Interviewer: The target is a CpXC domain-containing protein from Chloroflexota, with this sequence: MSRSTTQTFTCPCGQVFTGQAYEYVNVADDAHLRYVVLAGLINVSTCPNCGRRAAVSIPFVYSDPAYNLLAYVHPRADAPEDARLLILEKLRDVYMDASKLQHEQQDKNGESNGNNGGRVVSLSASEAKDMPPLKVVFGMDQLGELINNELSQEDRLGRLALSTQSRSEAERGQFHDITRKLATEMGCCIEVEDLPDEYTVWLYGSRRQVGALMRELATRG

The starting minibinder is: MTLAEFLRRNGELVVFEPDLDPDDDPPLPPELDRLIFRIFARAMRGREPLSREERKAAYREARRIAAASPDDSDEGRRRRAARLRAFLDRLR

Structure prediction before any mutation:
Amino acid sequence: MSRSTTQTFTCPCGQVFTGQAYEYVNVADDAHLRYVVLAGLINVSTCPNCGRRAAVSIPFVYSDPAYNLLAYVHPRADAPEDARLLILEKLRDVYMDASKLQHEQQDKNGESNGNNGGRVVSLSASEAKDMPPLKVVFGMDQLGELINNELSQEDRLGRLALSTQSRSEAERGQFHDITRKLATEMGCCIEVEDLPDEYTVWLYGSRRQVGALMRELATRG
Amino acid sequence: MTLAEFLRRNGELVVFEPDLDPDDDPPLPPELDRLIFRIFARAMRGREPLSREERKAAYREARRIAAASPDDSDEGRRRRAARLRAFLDRLR
């Protein structure tokens, strides 16, 4: 289960506001979050005062069990080398402790390891076979590259823009509501851009999902 | 009325990302990809009649222009956007 916490966002305009930020993303439970990450929208929120994007820089874990992918994402791509090495060393220790705890919990909960007469499984880094290897990335660009290296072409990020030139607030609201419902049905996420002369909804999902949506829209009578 | 029918009847401009080949079009950082697509989508609004291949070629060139401008300062971002818009305006 993905886990978010309440975090404080500070907009460049000076506005301080609260929002949800993910500490743990599990794509098996929340498949759309893969595309929120790939679109660069994870832990980004819209300022209620000026409409700009504000991000919170917290570390989080990205789990994609379908690709045996487990990544610790450090928010600062520009961390100095010595800080990076310290982070890697500490994460190795935490990963090893988490592996050991998982094996001990399995032994405690049943006979899952009892097939060998009660033999205790070693929890060394090279022998933590019940957990995916922990990857460590610095910044969202490295995370995106890591994810894309595992994805088929059809599962890579697809993008679609839908817009209206209507200046009516009511028509823009209806356009947004309808587009959000369609995006939800198709498993896509959306981002809204409200400009004086154009209202745009940006949709993000797999290339398969976006392609199917585009084909449905193109079959106009 | 279906949701798709509603969107079609309201005269929506529909722009989608051209289909790129990962072997020929390596991935870019996600934030840069999003920026390029937004500028490209706005530039393609109301334009006819670029073929599928012409749109693909234009998108590839836009990606090259953006990648060649790595300065992420406010000034660098403005210059990058201006170069992208200038390139895309020449396709009219």
């Amino acid at each position: 289960m993905s886990r978010s916490t309440t975090q404080t966002f500070t907009c460049p305009c000076g506005q301080v506001f609260t929002g949800q930020a993910y500490e743990y993303v599990n794509v098996a439970d929340d498949a759309h979050l893969r595309y929120v990450v790939l679109a660069g929208l994870i832990n980004v929120s819209t300022c209620p005062n000026c409409g700009r994007r504000a991000a919170v820089s917290i570390p989080f874990v990205y789990s994609d069990p379908a690709y045996n992918l487990l990544a610790y994402v450090h928010p600062r791509a520009d961390a100095p080398e010595d800080a990076r090495l310290l982070i890697l060393e500490k994460l190795r220790d935490v990963y090893m402790d988490a592996s050991k705890l998982q094996h001990e919990q399995q032994d405690k909960n049943g006979e899952s390891n009892g097939n060998n007469g009660g033999r205790v499984v070693s929890l060394s880094a090279s022998e933590a076979k019940d957990m995916p290897p922990l990857k460590v990335v610095f910044g969202m660009d490295q995370l995106g590259e890591l994810i894309n290296n595992e994805l088929s072409q059809e599962d890579r990020l697809g993008r679609l823009a839908l817009s209206t030139q209507s200046r009516s607030e009511a028509e823009r609201g209806q356009f947004h509501d309808i587009t959000r419902k369609l995006a939800t049905e198709m498993g896509c996420c959306i981002e809204v851009e409200d400009l004086p002369d154009e209202y745009t909804v940006w949709l993000y999902g797999s290339r398969r999902q976006v392609g199917a949506l585009m084909r449905e829209l193109a079959t106009r009578g | 009325m279906t949701l798709a029918e509603f969107l079609r009847r309201n005269g929506e401009l529909v722009v989608f990302e051209p289909d790129l080949d990962p072997d020929d079009d390596p991935p870019l950082p996600p934030e840069l990809d999003r920026l390029i697509f937004r500028i490209f989508a706005r530039a393609m609004r109301g334009r006819e009649p670029l073929s599928r291949e012409e749109r693909k070629a234009a998108y590839r060139e836009a990606r090259r222009i953006a990648a060649a401008s790595p300065d992420d300062s406010d000034e660098g971002r403005r210059r990058r956007a201006a170069r992208l818009r200038a390139f895309l305006d020449r396709l009219r």

Designer: Every structure and binding outcome here is a computed prediction, and none has been measured.

Interviewer: How does a design with L3E and R45S fare against the starting one?

Designer: It is predicted to fare worse, so the starting design stays. The binder's L3, in its first helix, rests on the target's I178, while its loop residue R45 forms a salt bridge with the target's E198. The variant has no reliable pose to inspect. Putting a charge on a greasy contact and removing an ion pair could each hurt.

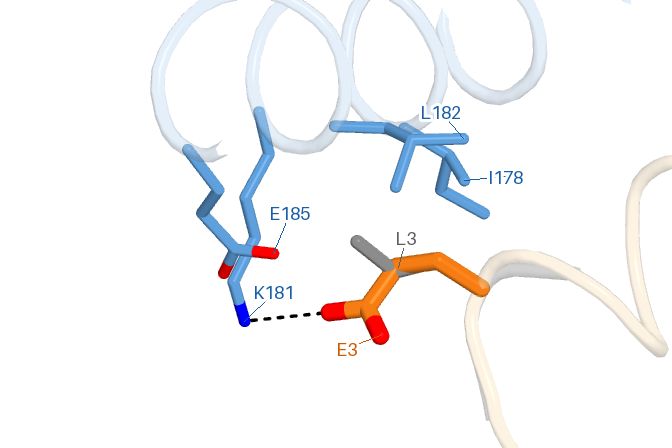
The binder's L3E is shown near the target's I178 and L182, with the old side chain gray, the new one orange and target residues blue. In every panel, a dashed line is a polar contact in that particular model; the description keeps to bonds found in a majority of the models.

Interviewer: Should L13P with R38K be avoided?

Designer: No, the pair boosts predicted binding and gives the best design so far. The binder's loop residue L13 only grazes the target, whereas proline packs against the target's M214. In the second helix, K38 keeps the arginine's contacts with the target's E191 and W202. It gives up a salt bridge to E193 but no longer sits close to the positive R53. Either change could be responsible.

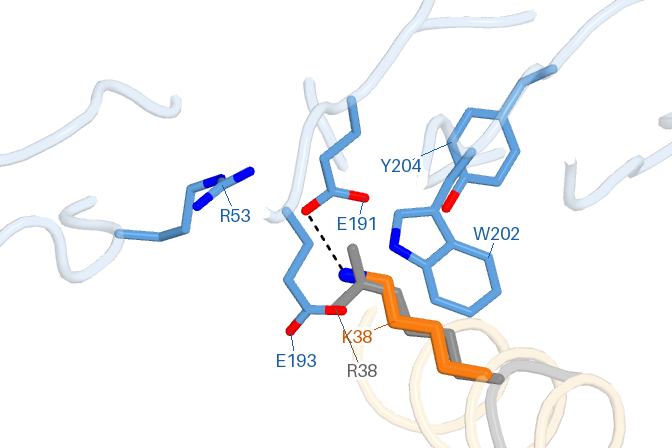
The binder's R38K is shown with the target's R53, E191, E193 and W202.

Interviewer: Suppose we introduce E17D and K38Q. What happens to binding?

Designer: Predicted binding stays put, and neither change is kept. The binder's loop residue E17 hydrogen-bonds to the target's R159 backbone and pairs with R207, while the shorter aspartate lies against M214 instead. The binder's Q38 trades a salt bridge for hydrogen bonds to the target's E191 and Y204, still touching W202. A neutral polar side chain seems tolerable there, at least in this pairing.

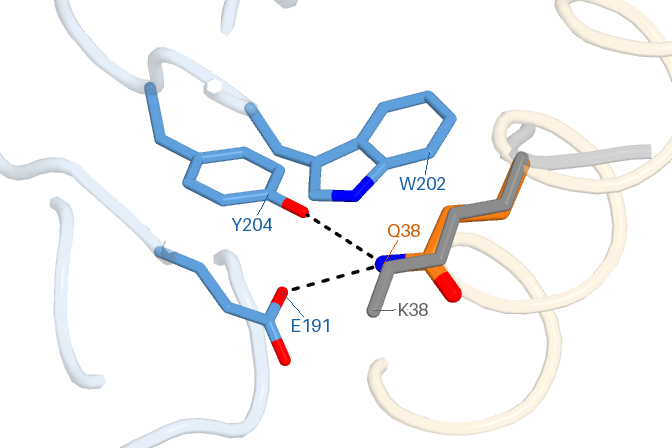
The binder's K38Q is shown with the target's E191, W202 and Y204.

Interviewer: Do E12K, E17F and R34G give better affinity than the best design so far has?

Designer: No, predicted affinity is poorer. The binder's loop residue 12 loses its backbone hydrogen bond to the target's S163, and F17 only brushes R207, with no charge to pair with it. In the second helix, the binder's R34 hydrogen-bonds to the backbone of the target's A39 and G40 and pairs with E191, which glycine cannot do. All these positions lose contacts, so the blame cannot be divided.

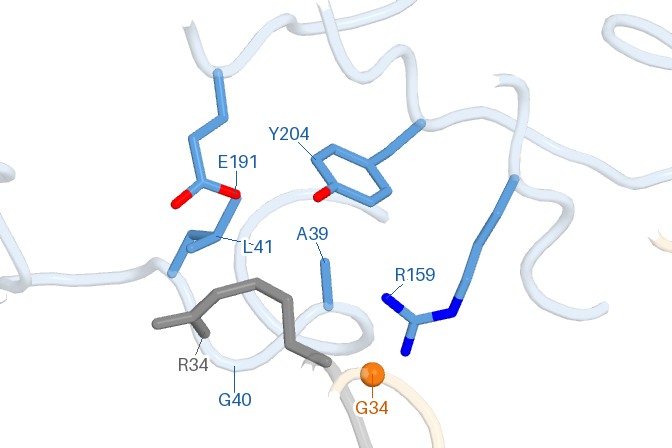
The binder's R34G is shown with the target's A39, G40, R159, E191 and Y204.

Interviewer: How does a design with E12Q and F37L compare?

Designer: It fares worse in the prediction. The binder's Q12 makes no lasting contact. Its F37, in the second helix, spreads across the target's R159, L160, A161, W202 and Y204, while leucine reaches only R159 and W202. That strand surface may need the breadth of an aromatic ring, although the loss at position 12 could matter too.

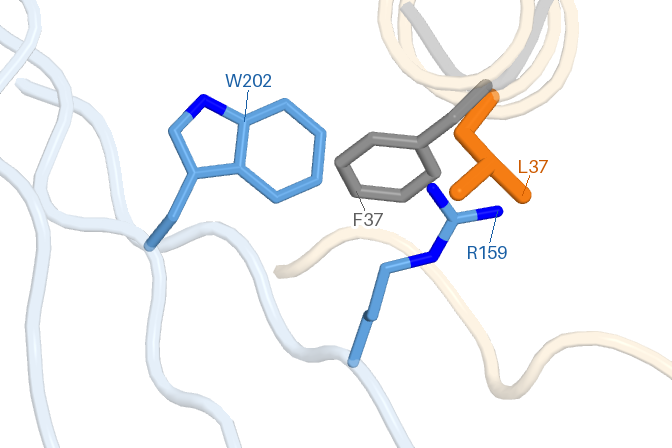
The binder's F37L is shown by the target's R159 and W202, with the old binder laid onto the new pose.

Interviewer: Should E12I with P30K be avoided?

Designer: No, predicted binding rises sharply, making this the best design so far. The binder's I12 exchanges the backbone bond to the target's S163 for hydrophobic packing on F175. In the second helix, K30 keeps the proline's contact with the target's M140 and adds hydrogen bonds to L38 and D141. The pose also shifts, bringing the binder's L3 onto the target's M186 and its F6 onto L182. The gain may come from this reseating as well as from either side chain.

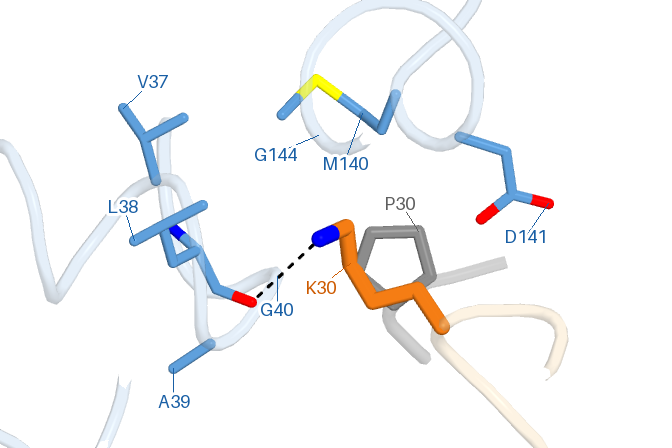
The binder's P30K is shown with the target's L38, G40, M140 and D141.

Interviewer: What happens to binding if we add V14I, K30R and R34M?

Designer: Predicted binding increases, and this becomes the best design so far. The binder's R30 forms a salt bridge with the target's D141 and packs on G40. Its M34 gives up a hydrogen bond to the target's A39 but packs on A39, R159 and Y204, and removes a positive charge near R53. In the binder's strand, I14 keeps the valine's contact with the target's L162 and loses L160. Better charge matching is a plausible reason, though no change is isolated.

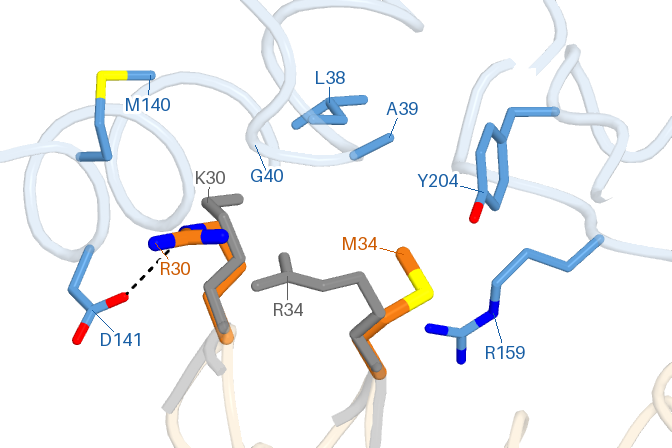
The binder's K30R and R34M are shown with the target's A39, G40, D141, R159 and Y204.

Interviewer: Do R30G and R45A improve affinity?

Designer: No, predicted affinity is much poorer. The binder's G30 manages only a backbone hydrogen bond to the target's D141, and A45 loses the arginine's salt bridge to E198 and hydrogen bond to T200. These ion pairs flank the second helix's contact surface, so removing them probably loosens it.

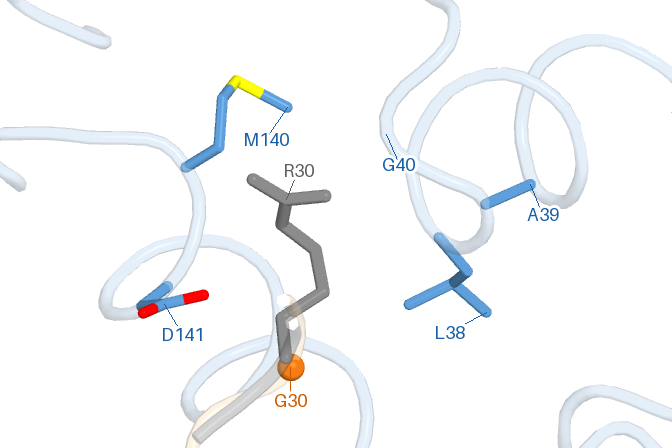
The binder's R30G is shown with the target's G40, M140 and D141.

Interviewer: How does R30G fare when paired with E17Y?

Designer: It is predicted to fare far worse than the best design so far. There, the binder's E17 holds the target's R159 through both a backbone hydrogen bond and a salt bridge. Tyrosine keeps no stable contact, and G30 hardly reaches the target's D141. The binder's neighboring F16 also slips off the target's V210 and L213, suggesting that the damage spreads along the strand.

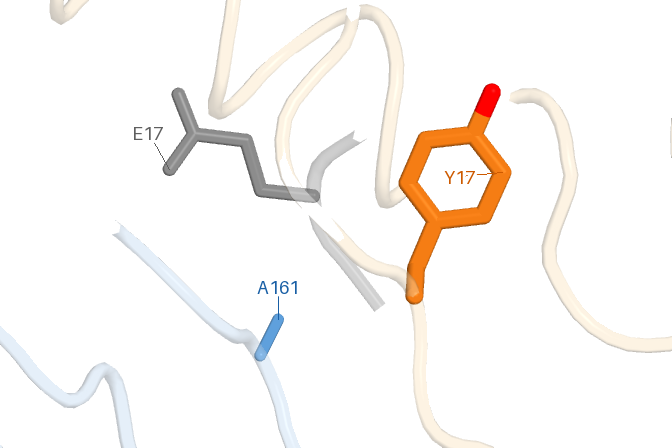
The binder's E17Y is shown near the target's A161, with the old binder laid onto the new pose.

Interviewer: Should A4R with L7F be avoided?

Designer: Yes, predicted binding drops. Both sit in the binder's first helix. Its A4 nestles against the target's E216 and L217, whereas arginine hydrogen-bonds to the E216 backbone. The binder's F7 touches the target's L162 and L217, just as leucine does. But the binder's L3 and F6 come off the target's M186 and L182, so the extra bulk may unseat the helix.

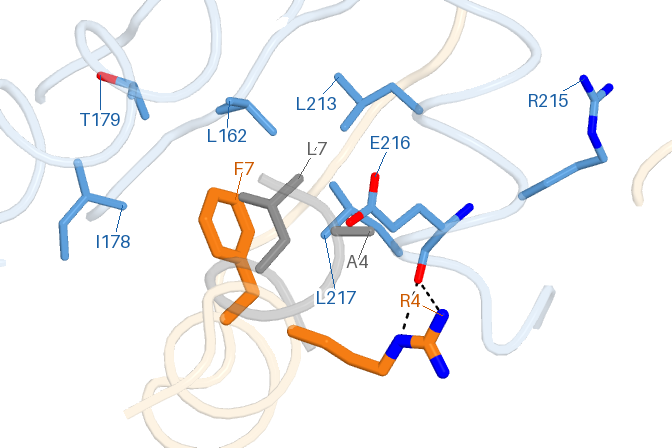
The binder's L7F and A4R are shown with the target's L162, E216 and L217.

Interviewer: Suppose we introduce F16S and R63I. What happens?

Designer: Predicted binding decreases. The binder's strand residue F16 fills a hydrophobic pocket formed by the target's L160, V210, L213, M214 and L217, and serine touches only M214. In the third helix, R63I removes a positive charge near the target's R159 but makes no lasting contact. Any relief from repulsion seems too small to pay for the emptied pocket.

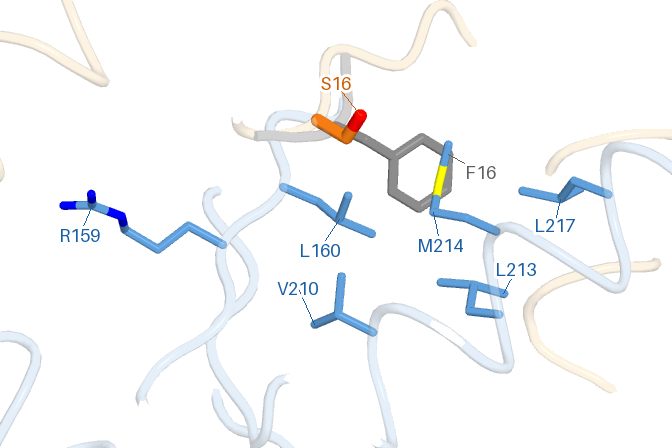
The binder's F16S is shown with the target's L160, V210, L213, M214 and L217.

Interviewer: Do M1L, L3M and R30Y give better affinity?

Designer: No, the expected affinity is far poorer. The binder's first residue contributes little either way, but M3 loses the leucine's packing on the target's L182 and M186. The binder's Y30 lies on the target's A39, G40 and M140 without the salt bridge to D141. The pose shifts, and the binder's L7 and I12 leave the target's L162. The new packing apparently cannot replace what is lost.

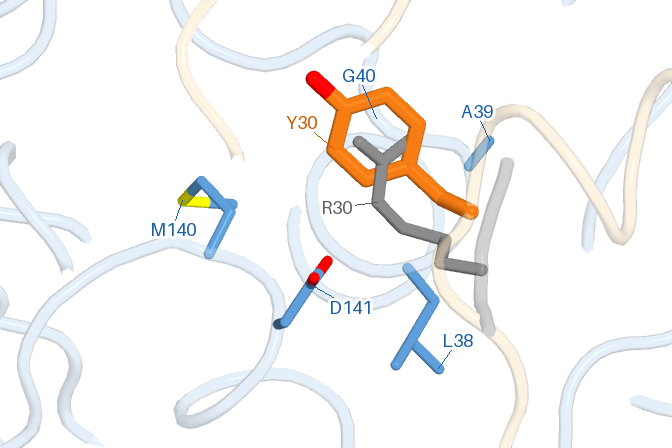
The binder's R30Y is shown with the target's A39, G40, M140 and D141.

Interviewer: How does a design with R8K and K38F fare?

Designer: Far worse, by prediction. In the first helix, the binder's R8 hydrogen-bonds to the target's E216 backbone and rests on L217. Its K38 pairs with the target's E191 and lies against W202. Lysine at 8 has less reach, and phenylalanine at 38 offers E191 no polar partner. The variant's pose is too uncertain to check either explanation.

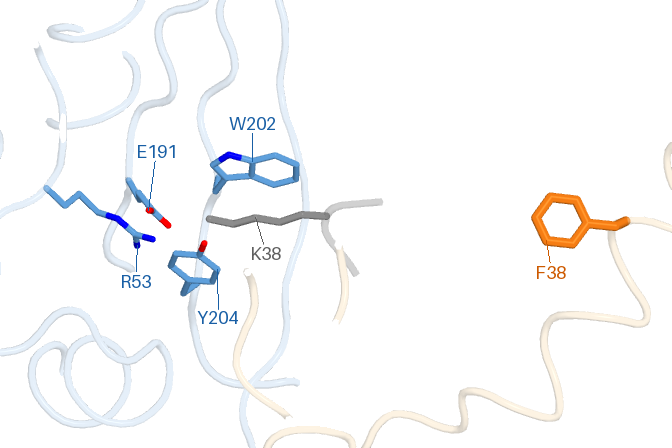
The binder's K38F is shown by the target's R53, E191, W202 and Y204, with the variant laid onto the earlier design's pose.

Interviewer: Should the combination of P13T, F16Y and A41K be avoided?

Designer: Yes, predicted binding drops steeply. The binder's T13 preserves the backbone bond to the target's S163. In the second helix, K41 keeps the alanine's contact with the target's W202 and adds a salt bridge to E198 and a hydrogen bond to T200. The binder's Y16, however, retains only the target's M214 from the pocket, and the first helix loses contacts. A hydroxyl may be unwelcome in that oily site.

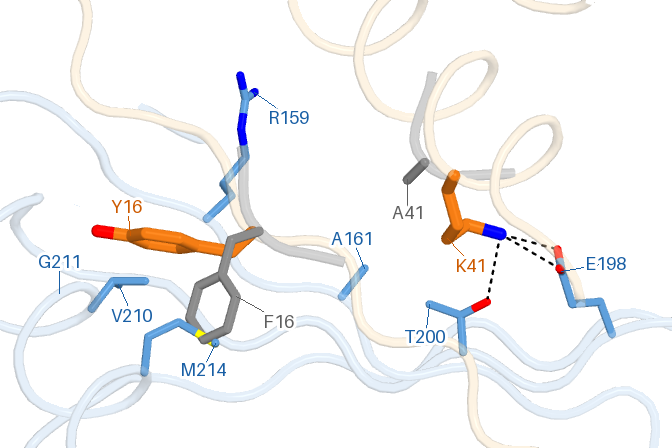
The binder's F16Y and A41K are shown with the target's E198, T200, V210 and M214.

Interviewer: What happens to binding with L3Y and P22L?

Designer: Predicted binding decreases greatly. The binder's loop residue 22 goes from grazing the target's Q153 to having no stable contact. Its Y3 packs on the target's I178, L182 and E185 but leaves M186. The pose shifts, and the binder's F6, I12 and F16 each lose a hydrophobic partner. The larger ring may reposition the helix at the expense of the surrounding fit.

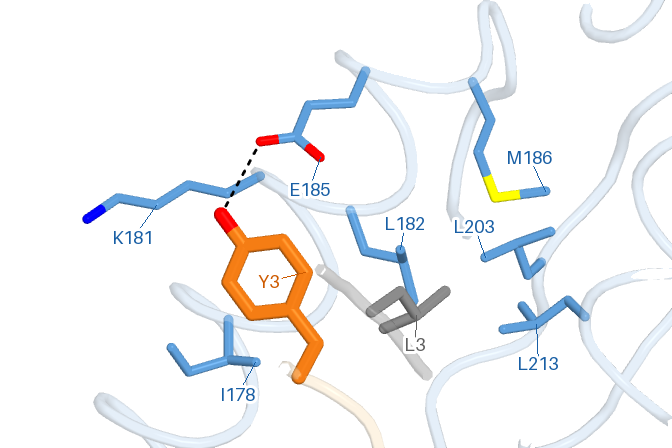
The binder's L3Y is shown with the target's I178, L182, E185 and M186.

Interviewer: Do E17Y and K38R give better affinity than the best design so far has?

Designer: No, computed affinity is much poorer. The binder's R38 keeps the lysine's contacts and adds a hydrogen bond to the target's Y204. Its Y17 loses both the salt bridge and the backbone bond to the target's R159, and its P13 loses the bond to S163. Both designs containing E17Y do badly, which makes it the likelier cause, though it never appears alone.

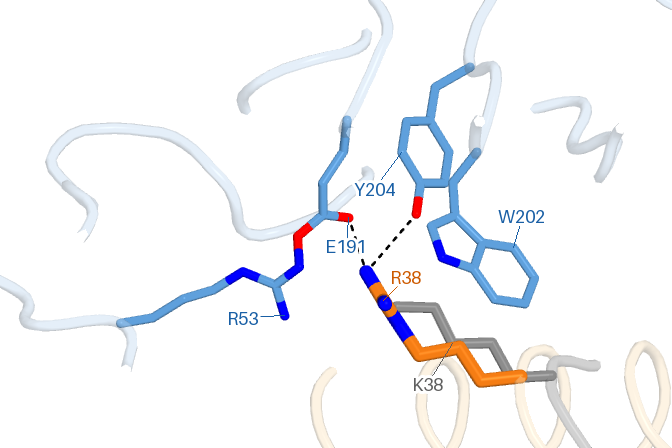
The binder's K38R is shown with the target's R53, E191, W202 and Y204.

Interviewer: How does a design with T2D and F16Y compare?

Designer: It is expected to fare worse. Near the binder's N-terminus, D2 turns a glancing contact into a salt bridge with the target's R220. But the binder's Y16 again keeps only the target's M214, and its L3, A4 and F6 come off M186, E216 and L182. The repeated pattern supports the idea that the pocket prefers a fully nonpolar ring.

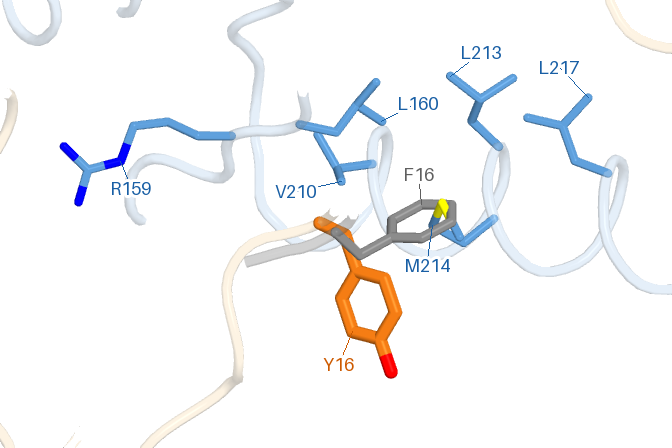
The binder's F16Y is shown with the target's L160, V210, L213, M214 and L217.

Interviewer: Should I12A with E17D be avoided?

Designer: Yes, predicted binding falls a long way. The binder's A12 still touches the target's F175 but trades L162 for T164. Its D17 leaves the target's R159 for M214, and the pose shifts. E17D appears in an earlier neutral design, so either the smaller residue at 12 matters more, or the glutamate counts for more in the present pose.

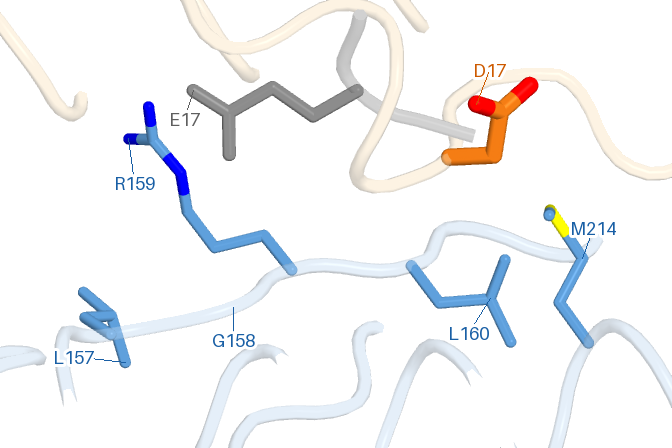
The binder's E17D is shown with the target's R159, L160 and M214.

Interviewer: Which design is best overall?

Designer: The one carrying E12I, L13P, V14I, P30R, R34M and R38K. It is predicted to bind far better than the start, with a confidently modelled interface. Its sequence is: MTLAEFLRRNGIPIVFEPDLDPDDDPPLPRELDMLIFKIFARAMRGREPLSREERKAAYREARRIAAASPDDSDEGRRRRAARLRAFLDRLR

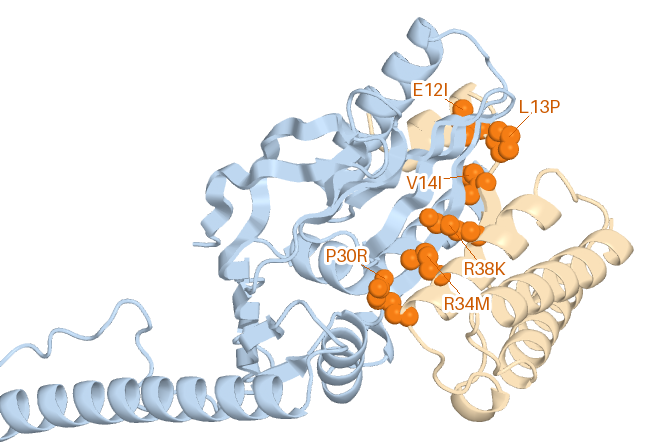
The final complex shows the target in pale blue, the binder in pale orange and the side chains that differ from the start as orange spheres.

Interviewer: What does this target want from a binder?

Designer: The predictions favor a close hydrophobic fit bordered by matched charges. The binder's L3, A4, F6, L7 and I12 cover the target's L162, F175, L182, M186 and L217. Its residues 13, 15 and 17 pair backbone to backbone with the target's S163, A161 and R159, with F16 filling the pocket beside them. On the second helix, M34 and F37 supply broad nonpolar contact around the target's R159, W202 and Y204.

For charges, the predictions favor the binder's E17 against the target's R159, R30 against D141 and R45 against E198, with lysine or perhaps glutamine at 38 facing E191.

They disfavor replacing the binder's L3, adding bulk at 4 and 7, a small or charged residue at 12, a hydroxyl at 16, aromatics at 17, 30 or 38, and shrinking 30, 37 or 45. Since every change comes with others, these preferences are inferences. Throughout, a new contact tends not to help when the existing hydrophobic fit is disturbed.